# A nanobody against an archaeal DUF4188 protein

The starting design is a 116-residue nanobody that lies across strands, a helix and a loop of its target, a DUF4188 domain-containing protein from a Candidatus Bathyarchaeota archaeon.

Target: MKVVFDGYWIWLLSEEKPSYRITGKYLFFSEDMDRLIRIATNEIENHGFHRAKVNLHLLEGQTEHVLCLYYMDDSRKHELAERNRQEYGVKYRYWKSDEATLKGQYSKEFLNKLTEFERKHFTSRKNHHVRPKSRRIER

Starting binder: QVQLQESGGGLVQAGGSLRLSCAASGNTFNINYRGWYRQAPGKEREFVAGIFRTTTFYADSVKGRFTISRDNAKNTVYLQMNSLKPEDTAVYYCAAYDSATNELYWGQGTQVTVSS

Structure prediction before any mutation:
Amino acid sequence: MKVVFDGYWIWLLSEEKPSYRITGKYLFFSEDMDRLIRIATNEIENHGFHRAKVNLHLLEGQTEHVLCLYYMDDSRKHELAERNRQEYGVKYRYWKSDEATLKGQYSKEFLNKLTEFERKHFTSRKNHHVRPKSRRIER
Amino acid sequence: QVQLQESGGGLVQAGGSLRLSCAASGNTFNINYRGWYRQAPGKEREFVAGIFRTTTFYADSVKGRFTISRDNAKNTVYLQMNSLKPEDTAVYYCAAYDSATNELYWGQGTQVTVSS
Repeated sequence: MKVVFDGYWIWLLSEEKPSYRITGKYLFFSEDMDRLIRIATNEIENHGFHRAKVNLHLLEGQTEHVLCLYYMDDSRKHELAERNRQEYGVKYRYWKSDEATLKGQYSKEFLNKLTEFERKHFTSRKNHHVRPKSRRIER
Repeated sequence: QVQLQESGGGLVQAGGSLRLSCAASGNTFNINYRGWYRQAPGKEREFVAGIFRTTTFYADSVKGRFTISRDNAKNTVYLQMNSLKPEDTAVYYCAAYDSATNELYWGQGTQVTVSS
């Protein structure tokens, strides 16, 4: 596993490259950032996920951190709901497509640490004229 | 500001052990991540081991051989390296993430050389 920092996010990455194209994410929420980190670690190490991030800072008025667990589609939404019910017990949102957000929010430092294949996955649909979005906790 | 100082590097035979230390000084109140990274000549710096609050992480190549730990009273993290291999030869850097400044701080590095 690799740990990489983008100034707003801690990234948890498997060393094995995903064989699939990332198009979105599953969301978990908790005030307990450690719990979200443990969830991400377990899903990557034991359940065939490859890429996750957790926000390092809460914006004013927010009380929950977010785990973004990246995948190719929503086919695992019920599996994750069941594991959340049995093991994690945090707030869970089934699926959120995120291609535009992924393309617009990654720092140059983070992208430079990815393999060429991974870099293409996170940047392949970037709009050349899209301005960076404000950095917010995803809900 | 946070300053990091590594120690404990050196020359060791394959199969041997070393313990690296990384002492942190300065304003460490908001440090919520401590990690070890390494860089071999001609290669990119790679993740080795880390602690985020209570959760530990290991690179696949070191899992089961290396152990990260910390002593909060000394503001020090350790890397216990067992069953060392020649491919573990690198400069080892410690890192700390400060959540107040959003900066990742680095030590100067310590050389680890594993001979055949």

Numbering runs sequentially along each chain, not by an antibody scheme. The binder's Tyr33 (CDR1), Phe47 (framework), Phe52 and Phe57 (CDR2) and Tyr97 (CDR3) cover a nonpolar target surface that includes Val3, Phe5, Ile10, Ile37 and Leu56. CDR2 also meets the target helix carrying Asp34 and Arg38. All structures and effects of substitutions here are computed predictions, not measurements.

## The nonpolar patch and its rim

Step 1 makes Tyr33→Leu + Asn102→Ser in the binder. Tyr33 rests on target Phe5, while Asn102 grazes target Gly7 and His57. In the presence of this pair, predicted binding appears diminished, and the starting design remains the incumbent. Leu33 reaches target Phe5 and Ile10, and Ser102 stays peripheral, but the binder shifts and its Phe52 leaves target Ile10 and Leu56. That loss may outweigh the local gain.

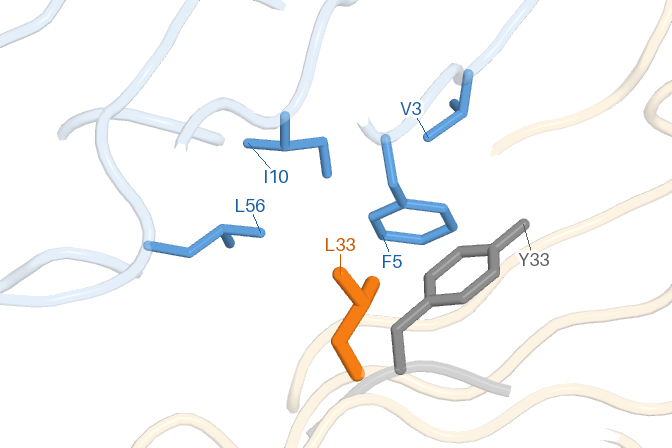
Tyr33→Leu, with the old side chain gray, the new one orange, and target Val3, Phe5, Ile10 and Leu56 blue. The close-ups each come from a single predicted structure, whose polar contacts are dashed; the text counts only contacts that most of the models share.

Step 2 is Phe52→Tyr + Ala59→Ser. Phe52 nestles among target Ile10, Met33, Ile37 and Leu56; Ala59 skims target Met1 and Glu15. Predicted affinity worsens, and the pair is dropped. Ser59 is just as marginal, while Tyr52, in a shifted pose, keeps only target Met33 and Ile37. Its hydroxyl may be poorly suited to these nonpolar surroundings.

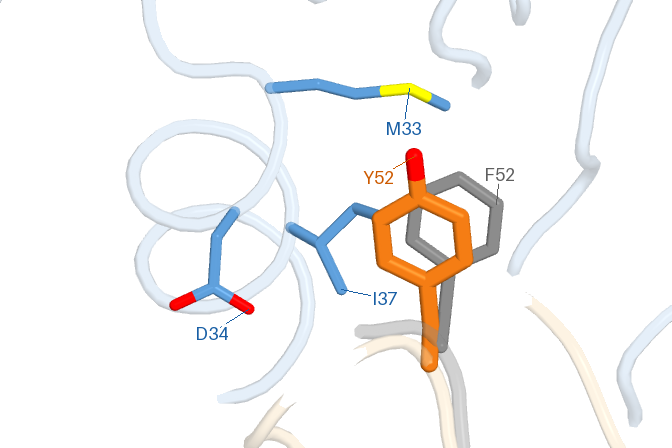
Phe52→Tyr beside target Met33, Asp34 and Ile37, with the old binder overlaid on the new pose.

Step 3, Asn102→Arg, replaces the CDR3 residue that brushes target Gly7 and His57. Modelled binding improves, and this variant becomes the incumbent. Arg102 lies against target His57, suggesting that its length spans a gap that asparagine leaves open.

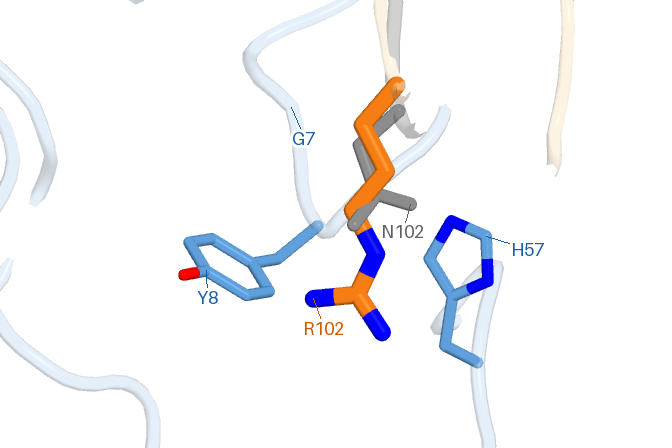
Asn102→Arg near target Gly7, Tyr8 and His57.

## CDR2 along the target helix

Step 4 tries Phe52→Val + Thr54→Arg. Phe52 now touches target Phe5 as well as its earlier partners, and Thr54 hardly reaches target Asp34 and Arg38. Under these substitutions, computed binding is worse, and neither is kept. The binder moves, and Arg54 forms a salt bridge and a backbone hydrogen bond with target Asp34, but Val52 retains only target Ile10 and Ile37. The charge pair may not repay the lost packing in this setting.

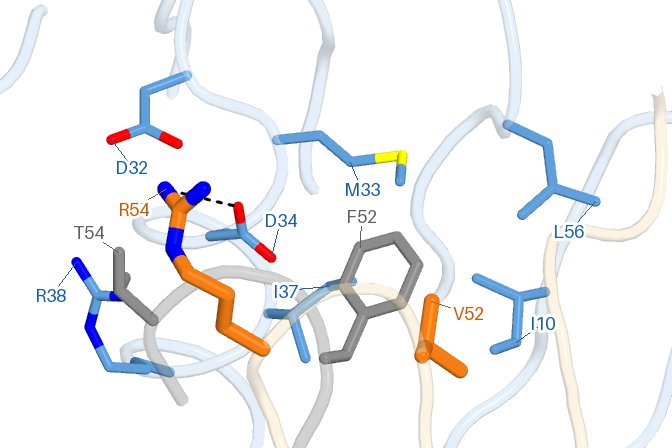
Phe52→Val + Thr54→Arg among target Ile10, Met33, Asp34, Ile37, Arg38 and Leu56.

Step 5, Arg53→His, alters a residue salt-bridged to target Asp34. When it is introduced, the complex is predicted to be about as tight, so the incumbent stays. His53 touches target Asp34 without the bridge. As the pose adjusts, binder Tyr37 gains a hydrogen bond to the backbone of target Val3, while binder Phe52 loses nonpolar contacts. Gains and losses plausibly cancel.

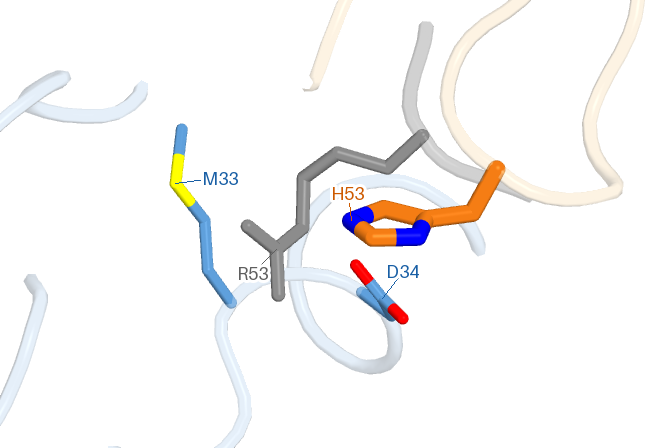
Arg53→His beside target Met33 and Asp34.

Step 6 combines Thr54→Arg + Phe57→Leu. Thr54 sits at the fringe of target Asp34 and Arg38; Phe57 covers target Met1, Val3, Leu12 and Ile37. With both in place, predicted binding is stronger than the incumbent's, and both are carried forward. Arg54 makes a salt bridge and a backbone hydrogen bond to target Asp34, despite the like charge of target Arg38 nearby. Leu57 meets target Met1, Leu12 and Thr41, and binder Asn32 now hydrogen-bonds to the backbone of target Leu56. The smaller leucine may let the binder resettle, though the credit cannot be divided.

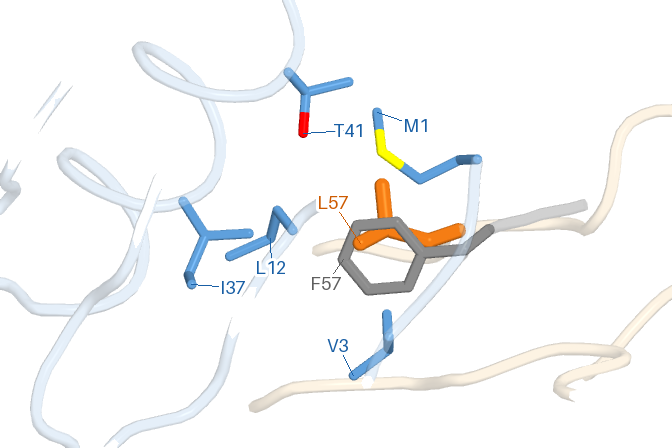
Phe57→Leu among target Met1, Val3, Leu12, Ile37 and Thr41.

Step 7 makes Thr55→His + Ala59→Phe. Thr55 hydrogen-bonds to target Asp34 through both backbone and side chain, and leans on target Ile37 and Arg38. Ala59 still skims target Met1 and Glu15. In their presence, modelled binding appears greatly diminished, and the pair is discarded. No reliable pose emerges, so new contacts are unknown; disruption of the threonine's bonds is one possible cause.

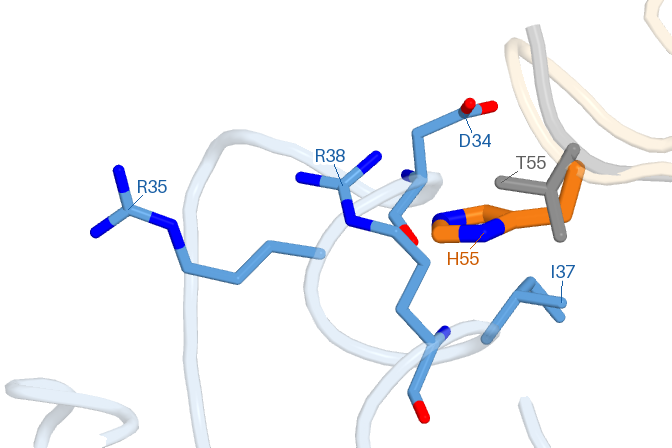
Thr55→His overlaid on the earlier pose, near target Asp34, Arg35, Ile37 and Arg38.

Step 8 tests Thr55→Leu alone, at the same contact with target Asp34, Ile37 and Arg38. Predicted affinity worsens sharply, and threonine stays. Again the binder cannot be placed with confidence, but here position 55 alone is responsible. Leucine is larger and has no hydroxyl, so crowding, a lost hydrogen bond or both are likely reasons.

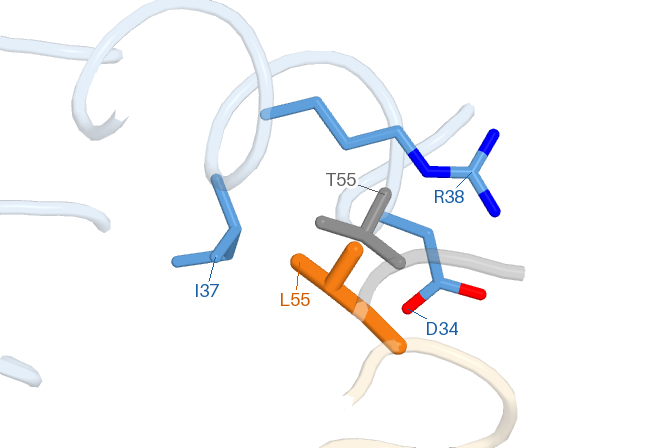
Thr55→Leu near target Asp34, Ile37 and Arg38.

Step 9, Thr55→Tyr + Ala59→Tyr, replaces the threonine bonded to target Asp34 and the alanine near target Met1 and Glu15. Computed binding suffers severely, leaving the incumbent unchanged. There is no trustworthy pose to inspect. Tyrosine has a hydroxyl, but presumably holds it too far out to stand in for threonine's.

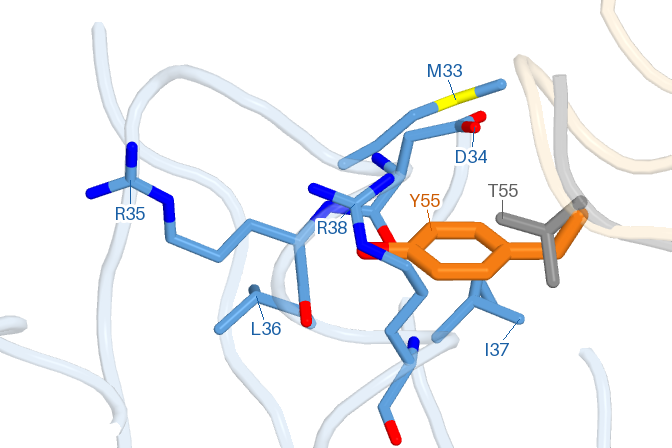
Thr55→Tyr overlaid on the earlier pose, beside target Met33 through Arg38.

## The loops around target Phe5 and Ile10

Step 10 is Tyr33→Glu + Tyr97→Phe. Tyr33 now lies on target Val3 and Ile10; Tyr97 contacts target Phe5 and Leu56 and hydrogen-bonds to target His57. Under this pair, predicted binding is far worse, and both are set aside. In the altered pose, Glu33 trades its strand contacts for target Leu56, and Phe97 touches target Phe5, Gly7 and Leu56 without the hydrogen bond. A charge beside nonpolar side chains is probably costly at position 33, though either substitution may contribute.

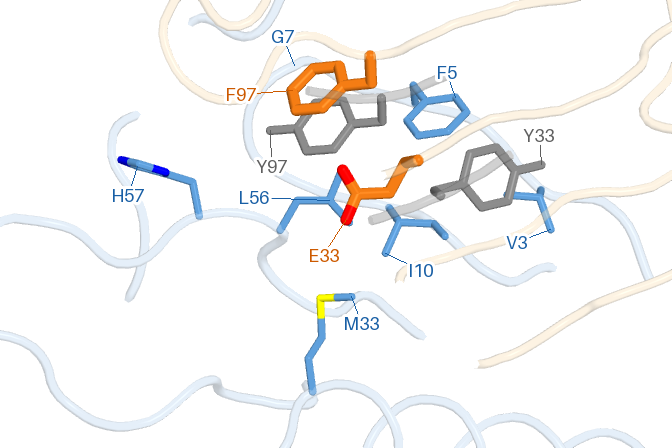
Tyr33→Glu + Tyr97→Phe among target Val3, Phe5, Gly7, Ile10, Leu56 and His57.

Step 11, Tyr33→Arg, changes only the ring lying on target Val3 and Ile10. When it is introduced, the complex is expected to be much weaker, so tyrosine is retained. No dependable pose is found. Together with the leucine and glutamate variants, this suggests a preference here for a broad, uncharged ring.

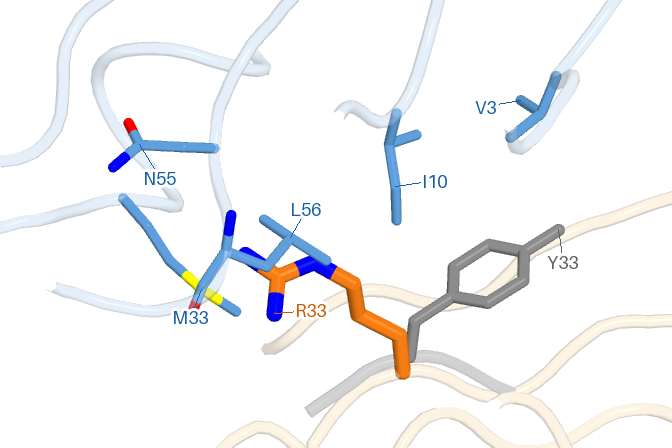
Tyr33→Arg overlaid on the earlier pose, near target Val3, Ile10, Met33 and Leu56.

Step 12 tries Ala59→Tyr + Tyr97→Leu. Ala59 grazes target Met1 and Glu15, while Tyr97 engages target Phe5, Leu56 and His57. With these in place, modelled binding is weaker than for the incumbent, which stands. Tyr59 reaches target Lys2 and Glu15, and Leu97 meets target Phe5, Ile10 and Leu56. The binder shifts, however: its Tyr33 leaves target Ile10, and its Asn32 loses the bond to target Leu56. New contacts may be displacing more useful ones.

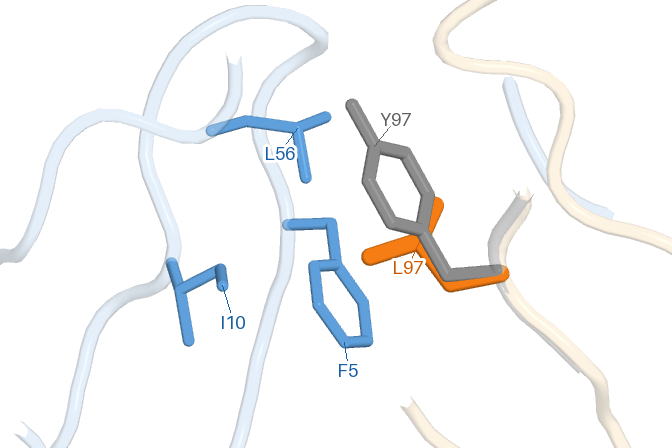
Tyr97→Leu beside target Phe5, Ile10 and Leu56, with the old binder overlaid on the new pose.

Step 13 makes Phe52→Val + Tyr97→Asp. Phe52 sits among target Ile10, Met33, Ile37 and Leu56; Tyr97 rests on target Phe5 and Leu56 and bonds to target His57. In the presence of both, predicted binding appears enhanced, giving a new incumbent. Val52 keeps only target Met33 and Ile37, and Asp97 keeps target Phe5 and Leu56 without the bond. These thinner contacts do not explain the gain. The accompanying shift may help, since binder Arg54 no longer crowds the like charge of target Arg38 and binder Leu57 reaches target Ile37.

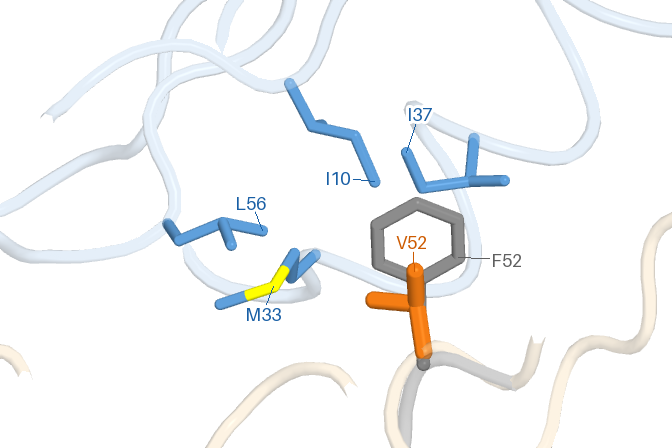
Phe52→Val among target Ile10, Met33, Ile37 and Leu56, with the old binder overlaid on the new pose.

## The flanks of the patch

Step 14 is Asn32→Ile + Thr56→Ala. Asn32 touches target Met33 and bonds to the backbone of target Leu56; binder Thr56 has no persistent partner. Computed affinity is roughly maintained, and the incumbent is kept. Ile32 rests on target Met33, Leu56 and His57, while Ala56 remains uninvolved. In the shifted pose, binder Tyr58 and target Met1 form a backbone hydrogen bond. These additions may offset the bond that asparagine supplies.

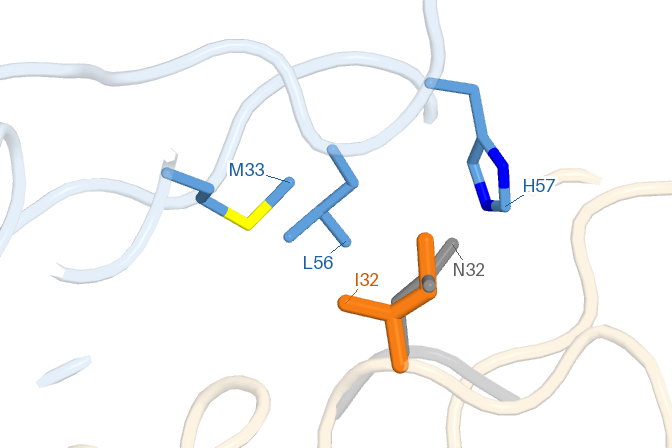
Asn32→Ile near target Met33, Leu56 and His57, with the old binder overlaid on the new pose.

Step 15 combines Leu57→Phe + Leu104→Glu. Leu57 contacts target Val3, Leu12 and Ile37, and Leu104 lies against target Phe5. Predicted binding suffers greatly, and the pair is dropped. The variant has no confidently modelled placement. Because earlier incumbents accommodate Phe57, suspicion falls on putting a carboxylate against target Phe5, although the larger ring may no longer fit either.

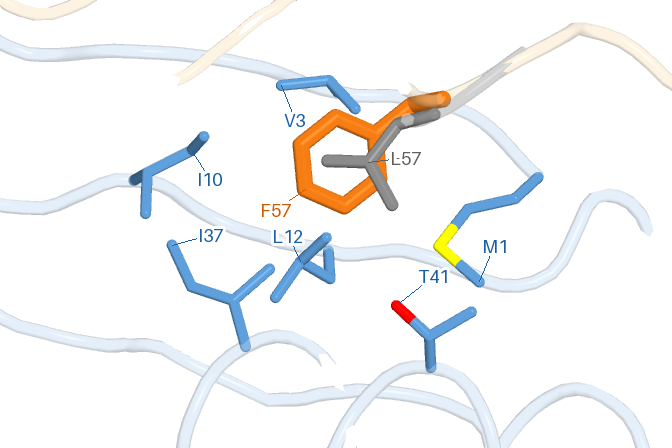
Leu57→Phe among target Met1, Val3, Ile10, Leu12, Ile37 and Thr41.

## The assembled interface

The best design is that of step 13, carrying Phe52→Val + Thr54→Arg + Phe57→Leu + Tyr97→Asp + Asn102→Arg. Its interface is confidently modelled, and it is predicted to bind far better than the starting design.

Final binder: QVQLQESGGGLVQAGGSLRLSCAASGNTFNINYRGWYRQAPGKEREFVAGIVRRTTLYADSVKGRFTISRDNAKNTVYLQMNSLKPEDTAVYYCAADDSATRELYWGQGTQVTVSS

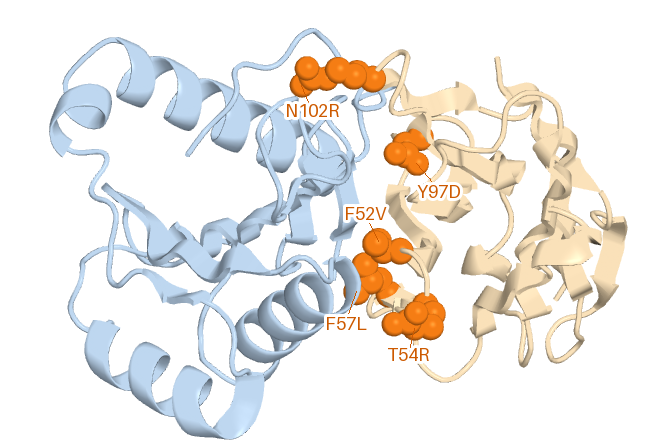
The final complex, with the target pale blue, the binder pale orange and the substituted side chains as orange spheres.

The predictions favor largely nonpolar cover for the target's strands: an aromatic ring at binder position 33 over target Val3 and Ile10, supported by binder Phe47, Leu57 and Leu104. Along the helix, they favor a small hydroxyl-bearing threonine at binder position 55, which hydrogen-bonds to target Asp34 alongside the backbone of binder Arg54. At the rim, they favor a long arginine at binder position 102, which ends up against target Gly7 and Tyr8. The binder's smaller Val52 and Asp97 are favored as a pair, as are its Arg54 and Leu57, so neither pair should be assumed separable.

The predictions argue most clearly against bulk at binder position 55 and charge at 33, and more tentatively against tyrosine at 52 and an acid at 104. They also caution against adding a contact that pulls its neighbors off the target.